# Shaping a Helical Minibinder for Polyhydroxyalkanoic Acid Synthase

A phenylalanine on one of the target's helices was the landmark of this site, meeting the binder near the bend between its two helices. The target was polyhydroxyalkanoic acid synthase from Bacteriovoracales, possibly a single domain of it, and the binder was a 63-residue miniprotein.

Target sequence: MGIKIDYLNMKDSNEAYQKVKTLITPEYIEKFQVKADINYDDDKKIVKAKGTGFTLVLCFLDQHCDVDLDLSFLLKPLKSKILEKIERQIKKNL

Starting binder: SFEESPETRAARRAGARDIAVFLLQLGGEKPSPAKIERMANELLPELRRILERRAAEEEAEQQ

Co-folded model of the target and the binder:
Amino acid sequence: MGIKIDYLNMKDSNEAYQKVKTLITPEYIEKFQVKADINYDDDKKIVKAKGTGFTLVLCFLDQHCDVDLDLSFLLKPLKSKILEKIERQIKKNL
Amino acid sequence: SFEESPETRAARRAGARDIAVFLLQLGGEKPSPAKIERMANELLPELRRILERRAAEEEAEQQ
């Protein structure tokens, strides 16, 4: 079960997608040894972050971003809180 | 009440830290060790946080 985040400050899906790509800095992921692979699909405007125990997918549609979060058994009890934080953090820039 | 093994608790915290780095970046914040730990602690243990918030609110109302 995921969430939808309406664009408030971005004019379209391409602007929102490009903004999120600039926010995710590979240097910090490497610096803090985050075990995650991040993949971008520019044609479909999808950001996929797959790490140990989580898969986060951001799909930038015409008027909103669909957020899908899949968690391992260990992290699943945190799903609601993580989704709440994702929404609050993303809304700061979208 | 169920209690987790130390290994399970450590694994959950490590996962929370990885997620915390992403959460900080999504908000436009520069990750730092202190911010990462603070965010990870907010993700864990949610029930205890709820109880602590209620206790703080009760204390403030008595003043």

All structures and effects on binding were computed, not measured, and may be mistaken.

Besides that landmark, Phe32, the target offered nonpolar residues such as Phe54, Ile82 and Ile86, and polar ones such as Gln89 and Lys92. Each design added one binder mutation to the baseline, the best design so far.

## 1. Gly27 to Gln

Changing Gly27 to Gln, at the end of the first helix, left predicted binding about the same. Glycine had only grazed the target's Gln89, Lys92 and Asn93. Glutamine rested against Gln89, but that residue lost its hydrogen bonds to binder Leu23 and Glu29. Gains and losses may have cancelled, and glycine stayed.

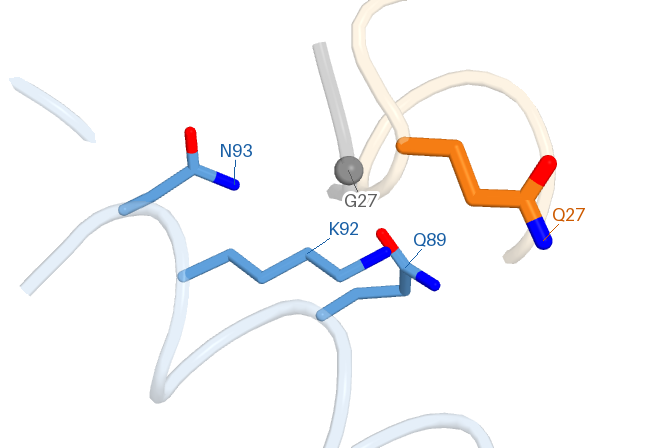
Gly27 to Gln, with the old residue in gray, the new in orange, and target Gln89, Lys92 and Asn93 in blue. Throughout, dashed lines are the polar contacts of just the one model drawn; the description keeps to bonds found in a majority of the models.

## 2. Leu24 to Ile

With Leu24 changed to Ile, the design was about as likely to bind, by the model. Either side chain at this first-helix position merely brushed the target's Gln89, which suggested that little depended on the difference. Leucine was retained.

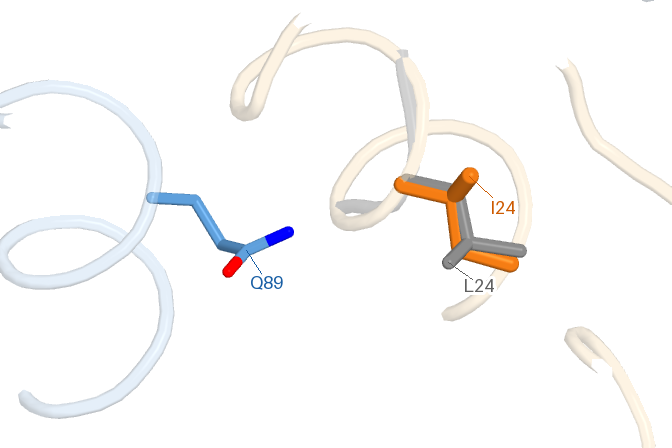
Leu24 to Ile beside target Gln89.

## 3. Asp18 to Glu

Asp18 to Glu, in the first helix, was predicted to improve binding. Aspartate had lain against the target's Val34. Glutamate kept that contact, reached Phe54 and hydrogen-bonded to the backbone of Thr52. Its extra methylene probably brought the same charge within better reach of this target loop. The design became the baseline.

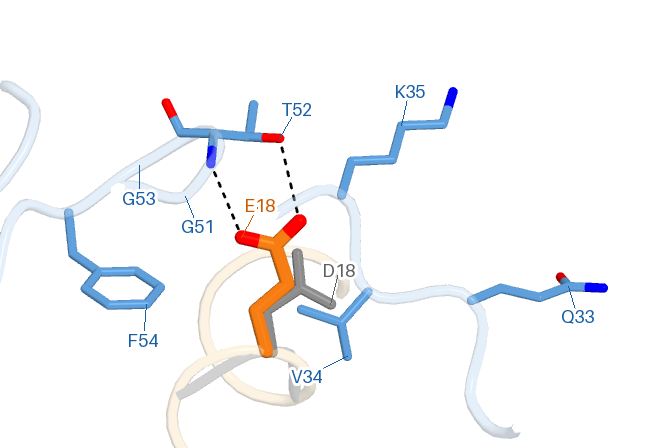
Asp18 to Glu among target Val34, Thr52 and Phe54.

## 4. Gly15 to Leu

Mutating Gly15 to Leu made binding less likely, by the model. This first-helix glycine had scarcely met the target's Leu75, whereas leucine pressed against Thr52, Gly53, Leu74 and Leu75. The added contact brought no benefit, perhaps because the space was too tight, and the mutation was dropped.

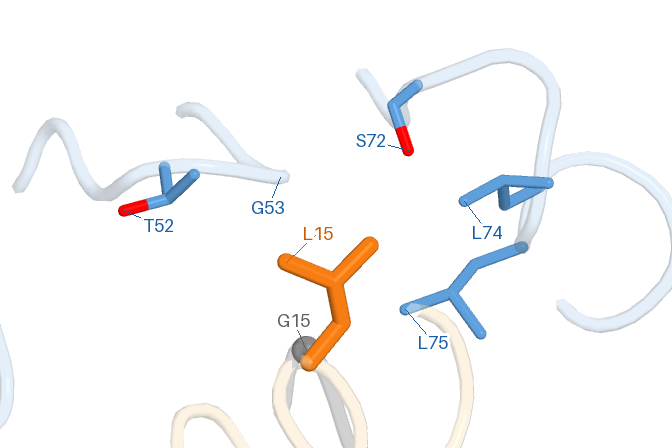
Gly15 to Leu near target Thr52, Gly53, Leu74 and Leu75.

## 5. Gln25 to Arg

Gln25 to Arg had no clear effect on predicted binding. Late in the first helix, glutamine had touched the target's Ile24 and hydrogen-bonded to the backbone of Thr25. Arginine made both kinds of contact with target Leu23 instead, apparently an even trade. The baseline stood.

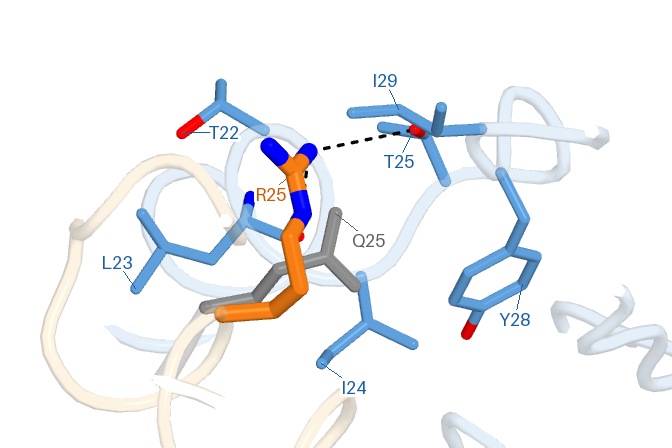
Gln25 to Arg beside target Leu23, Ile24 and Thr25.

## 6. Leu26 to Asn

The mutation of Leu26 to Asn was predicted to impair binding. Near the end of the first helix, leucine had nestled against the target's Ile24 and Ile90. Asparagine kept Ile24 and a backbone hydrogen bond to Asn93 but exchanged Ile90 for Gln89, and binder Glu29 lost its salt bridge to Lys92. A polar amide probably suited the isoleucines poorly, and leucine stayed.

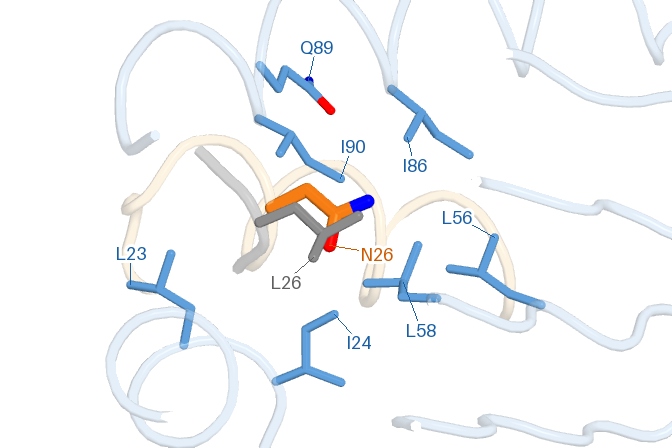
Leu26 to Asn among target Ile24, Gln89 and Ile90.

## 7. Leu23 to Arg

Changing binder Leu23 to Arg left the design far less likely to bind, by the model. From the first helix, leucine had contacted the target's Lys85 and Ile86. The variant could not be placed reliably, so its contacts were unknown, but a positive charge beside lysine and isoleucine was plausibly unwelcome. It was discarded.

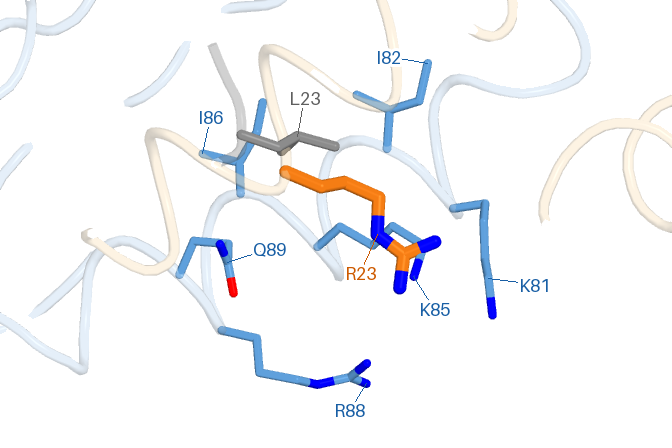
Leu23 to Arg, laid onto the earlier design's pose, near target Lys85, Ile86 and Gln89.

## 8. Ile19 to Glu

Ile19 to Glu was predicted to impair binding severely. This first-helix isoleucine had sat against the target's Phe54 and Ile82, and no trustworthy bound arrangement emerged for glutamate. The cost of burying a carboxylate among nonpolar groups was a likely cause. Isoleucine remained.

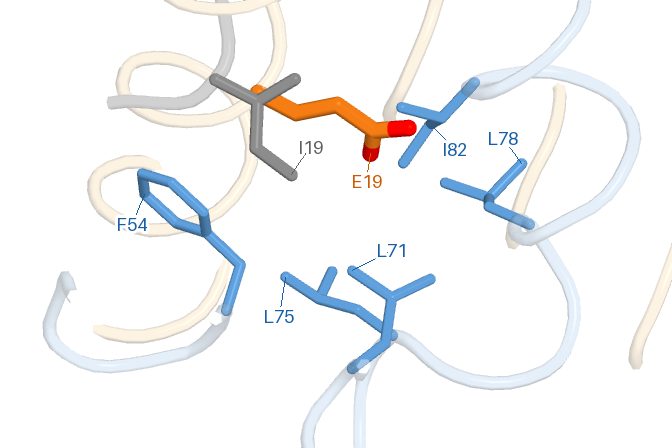
Ile19 to Glu, superimposed on the earlier design's pose, near target Phe54 and Ile82.

## 9. Leu47 to Met

In the second helix, Leu47 to Met left the modelled likelihood of binding essentially unchanged. Leucine had leaned on the target's Pro77 and Leu78, while methionine only skimmed Leu78. Other contacts were lost too, but binder Leu43 gained Lys81 and Ile82, possibly compensating. The mutation was not kept.

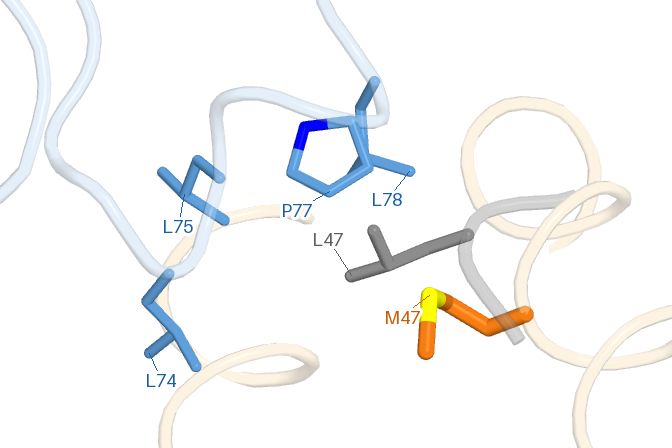
Leu47 to Met beside target Pro77 and Leu78.

## 10. Phe22 to Met

With Phe22 changed to Met, the design was more likely to bind, by the model. From the first helix, the ring had touched the target's Ile29, Ala36, Ile38, Ala49 and Phe54. Methionine kept Phe54 and turned to Leu56 and Ile86. A flexible nonpolar chain may have fitted more comfortably despite having fewer partners. This became the baseline, with Glu18 carried along.

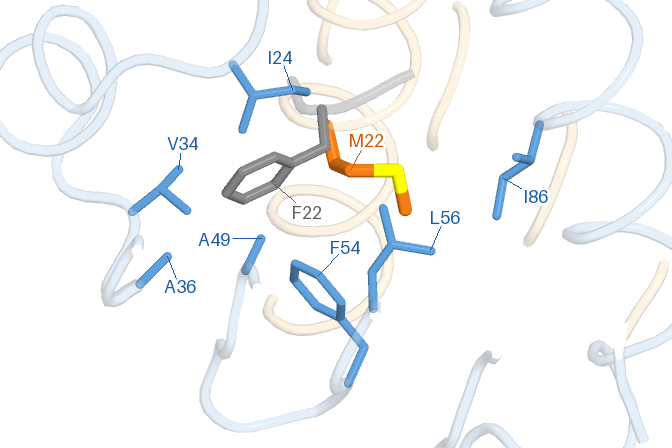
Phe22 to Met among target Ala36, Ala49, Phe54, Leu56 and Ile86.

## 11. Ile36 to Tyr

Ile36 to Tyr, in the second helix, was predicted to impair binding greatly. Both residues lay against the target's Phe32, and the only loss was between binder Lys30 and target Tyr28. The contacts did not explain so large an effect. Isoleucine was kept.

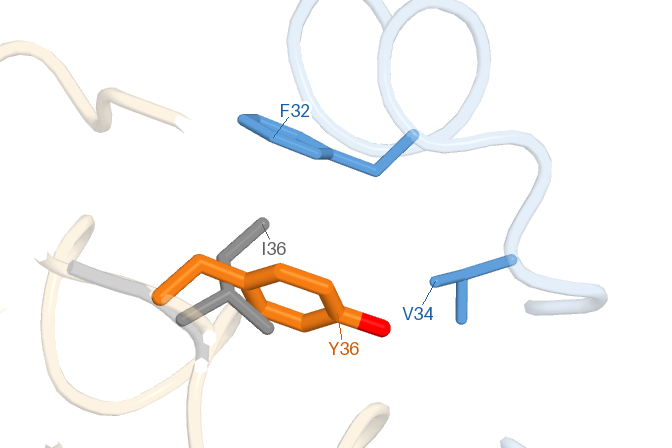
Ile36 to Tyr beside target Phe32 and Val34.

## 12. Arg12 to Asn

By the model, Arg12 to Asn made binding less likely. Arginine had extended from the first helix to lie along the target's Leu74 and hydrogen-bond to its backbone. Asparagine hardly reached Leu74 or Leu75 and was presumably too short to do the same. The baseline held.

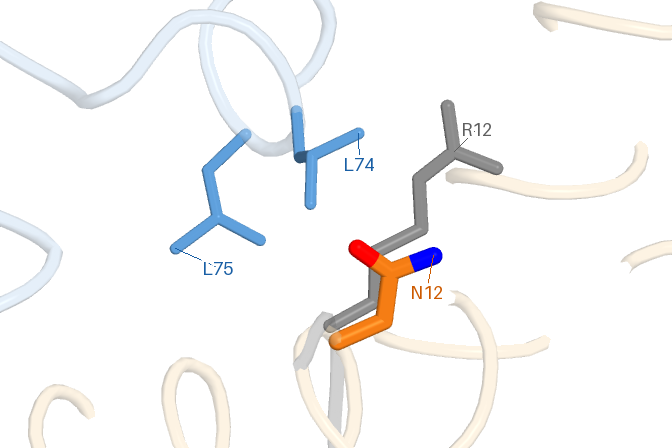
Arg12 to Asn near target Leu74 and Leu75.

## 13. Leu26 to Arg

Mutating Leu26 to Arg was predicted to impair binding sharply. Arginine still met the target's Ile24, Ile86 and Ile90, but the backbone hydrogen bond to Asn93 disappeared, and binder Met22 lost Leu56 and Ile86. A long, charged chain seemed to unsettle this nonpolar cluster, and it was rejected.

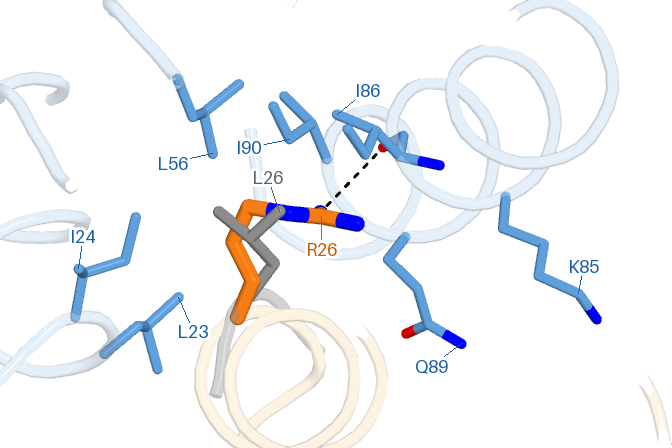
Leu26 to Arg among target Ile24, Ile86 and Ile90.

## 14. Leu26 to Trp

Leu26 to Trp made the design much less likely to bind, by the model. Tryptophan gave up the target's Ile86 while adding Val20, Leu23, Leu56 and Leu58, and binder Arg12 and Glu18 lost some packing. Its bulk may have shifted the helix. Together with asparagine and arginine, it suggested that size and nonpolar character both mattered here. Leucine remained.

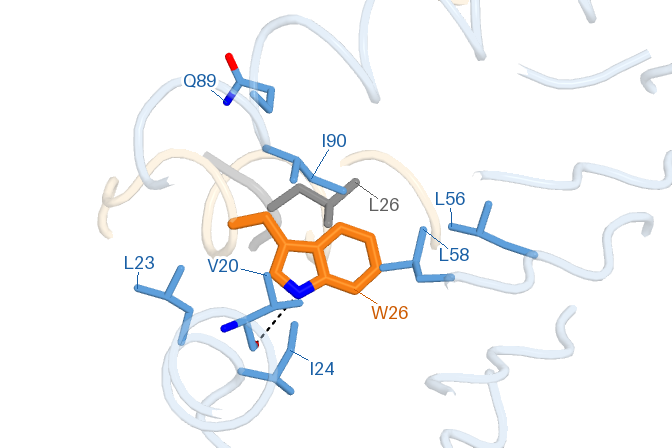
Leu26 to Trp among target Val20, Leu23, Leu56 and Leu58.

## 15. Gln25 to Arg

Made again on the baseline containing Met22, Gln25 to Arg was predicted to improve binding. Arginine left glutamine's partners Ile24 and Tyr28, kept the hydrogen bond to the target's Thr25 backbone, and added one to the backbone of Glu27. Its several donors probably suited this loop's carbonyls. Only residue 22 differed from design 5, so the benefit appeared to depend on that neighbor. The design became the baseline.

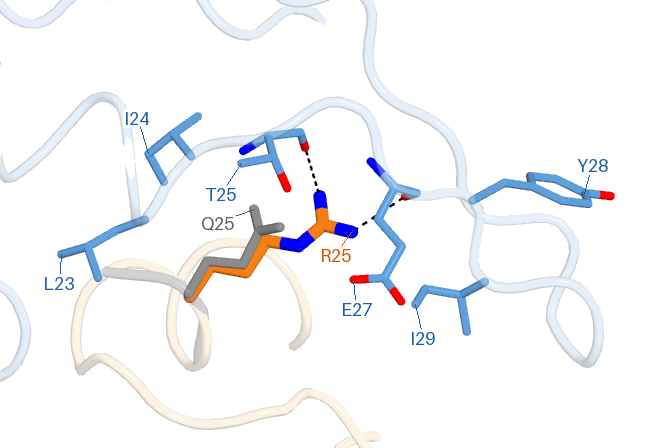
Gln25 to Arg beside target Ile24, Thr25, Glu27 and Tyr28.

## 16. Ile19 to Val

Shortening Ile19 to Val made little difference to predicted binding. Valine held the target's Ile82 but no longer reached Phe54. Set against glutamate, this implied that nonpolar character mattered more here than exact size. The baseline was unchanged.

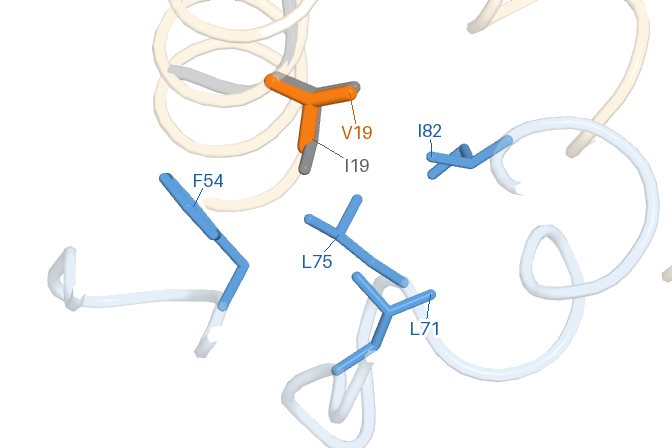
Ile19 to Val near target Phe54 and Ile82.

## 17. Gly27 to Ile

Gly27 to Ile was predicted to impair binding badly. Isoleucine pressed on the target's Gln89, which glycine had only grazed. Binder Leu23 lost its hold on Gln89, and Glu29 its salt bridge to Lys92. Since glutamine had been tolerated on an earlier baseline, branching close to the backbone may have been the difficulty at this helix end. Glycine stayed.

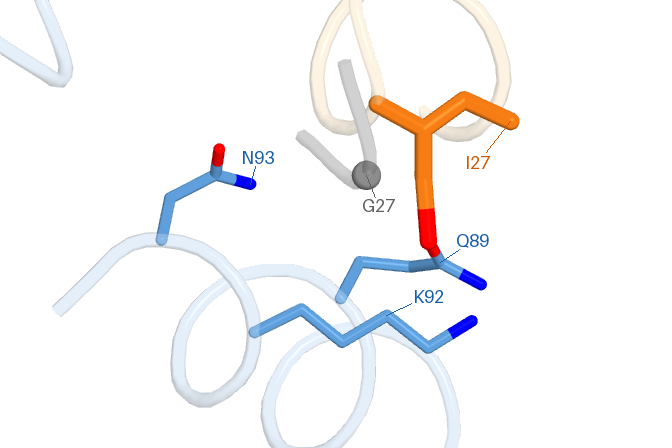
Gly27 to Ile beside target Gln89, Lys92 and Asn93.

## The final design and the site's preferences

Design 15 was the best overall, combining Asp18 to Glu, Phe22 to Met and Gln25 to Arg. By the model, it was far more likely to bind than the starting design, and its interface was predicted with confidence.

Final binder: SFEESPETRAARRAGAREIAVMLLRLGGEKPSPAKIERMANELLPELRRILERRAAEEEAEQQ

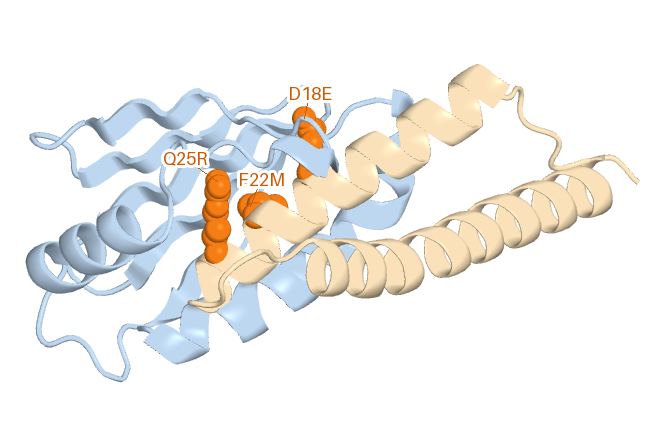
The final complex, with the target in pale blue, the binder in pale orange and the side chains that differ from the start as orange spheres.

The predictions favored a nonpolar core on the binder's first helix, facing the target's Phe54, Ile82, Ile86 and Ile90: isoleucine or valine at 19, methionine at 22, and leucine at 23 and 26. Around it, they favored long polar side chains able to reach the target's backbone, namely Glu18 and, alongside Met22, Arg25. Arginine was also preferred to asparagine at 12, although its contact did not persist in the final model. Binder Ile36 rested on Phe32, while Glu29 and Glu42, neither of them mutated, formed salt bridges with target Lys92 and Lys85.

The predictions disfavored charge at 19, 23 or 26, an amide or a large ring at 26, tyrosine at 36, leucine at 15 and isoleucine at 27. They rewarded side chains of suitable size and chemistry more than those that simply touched more of the target.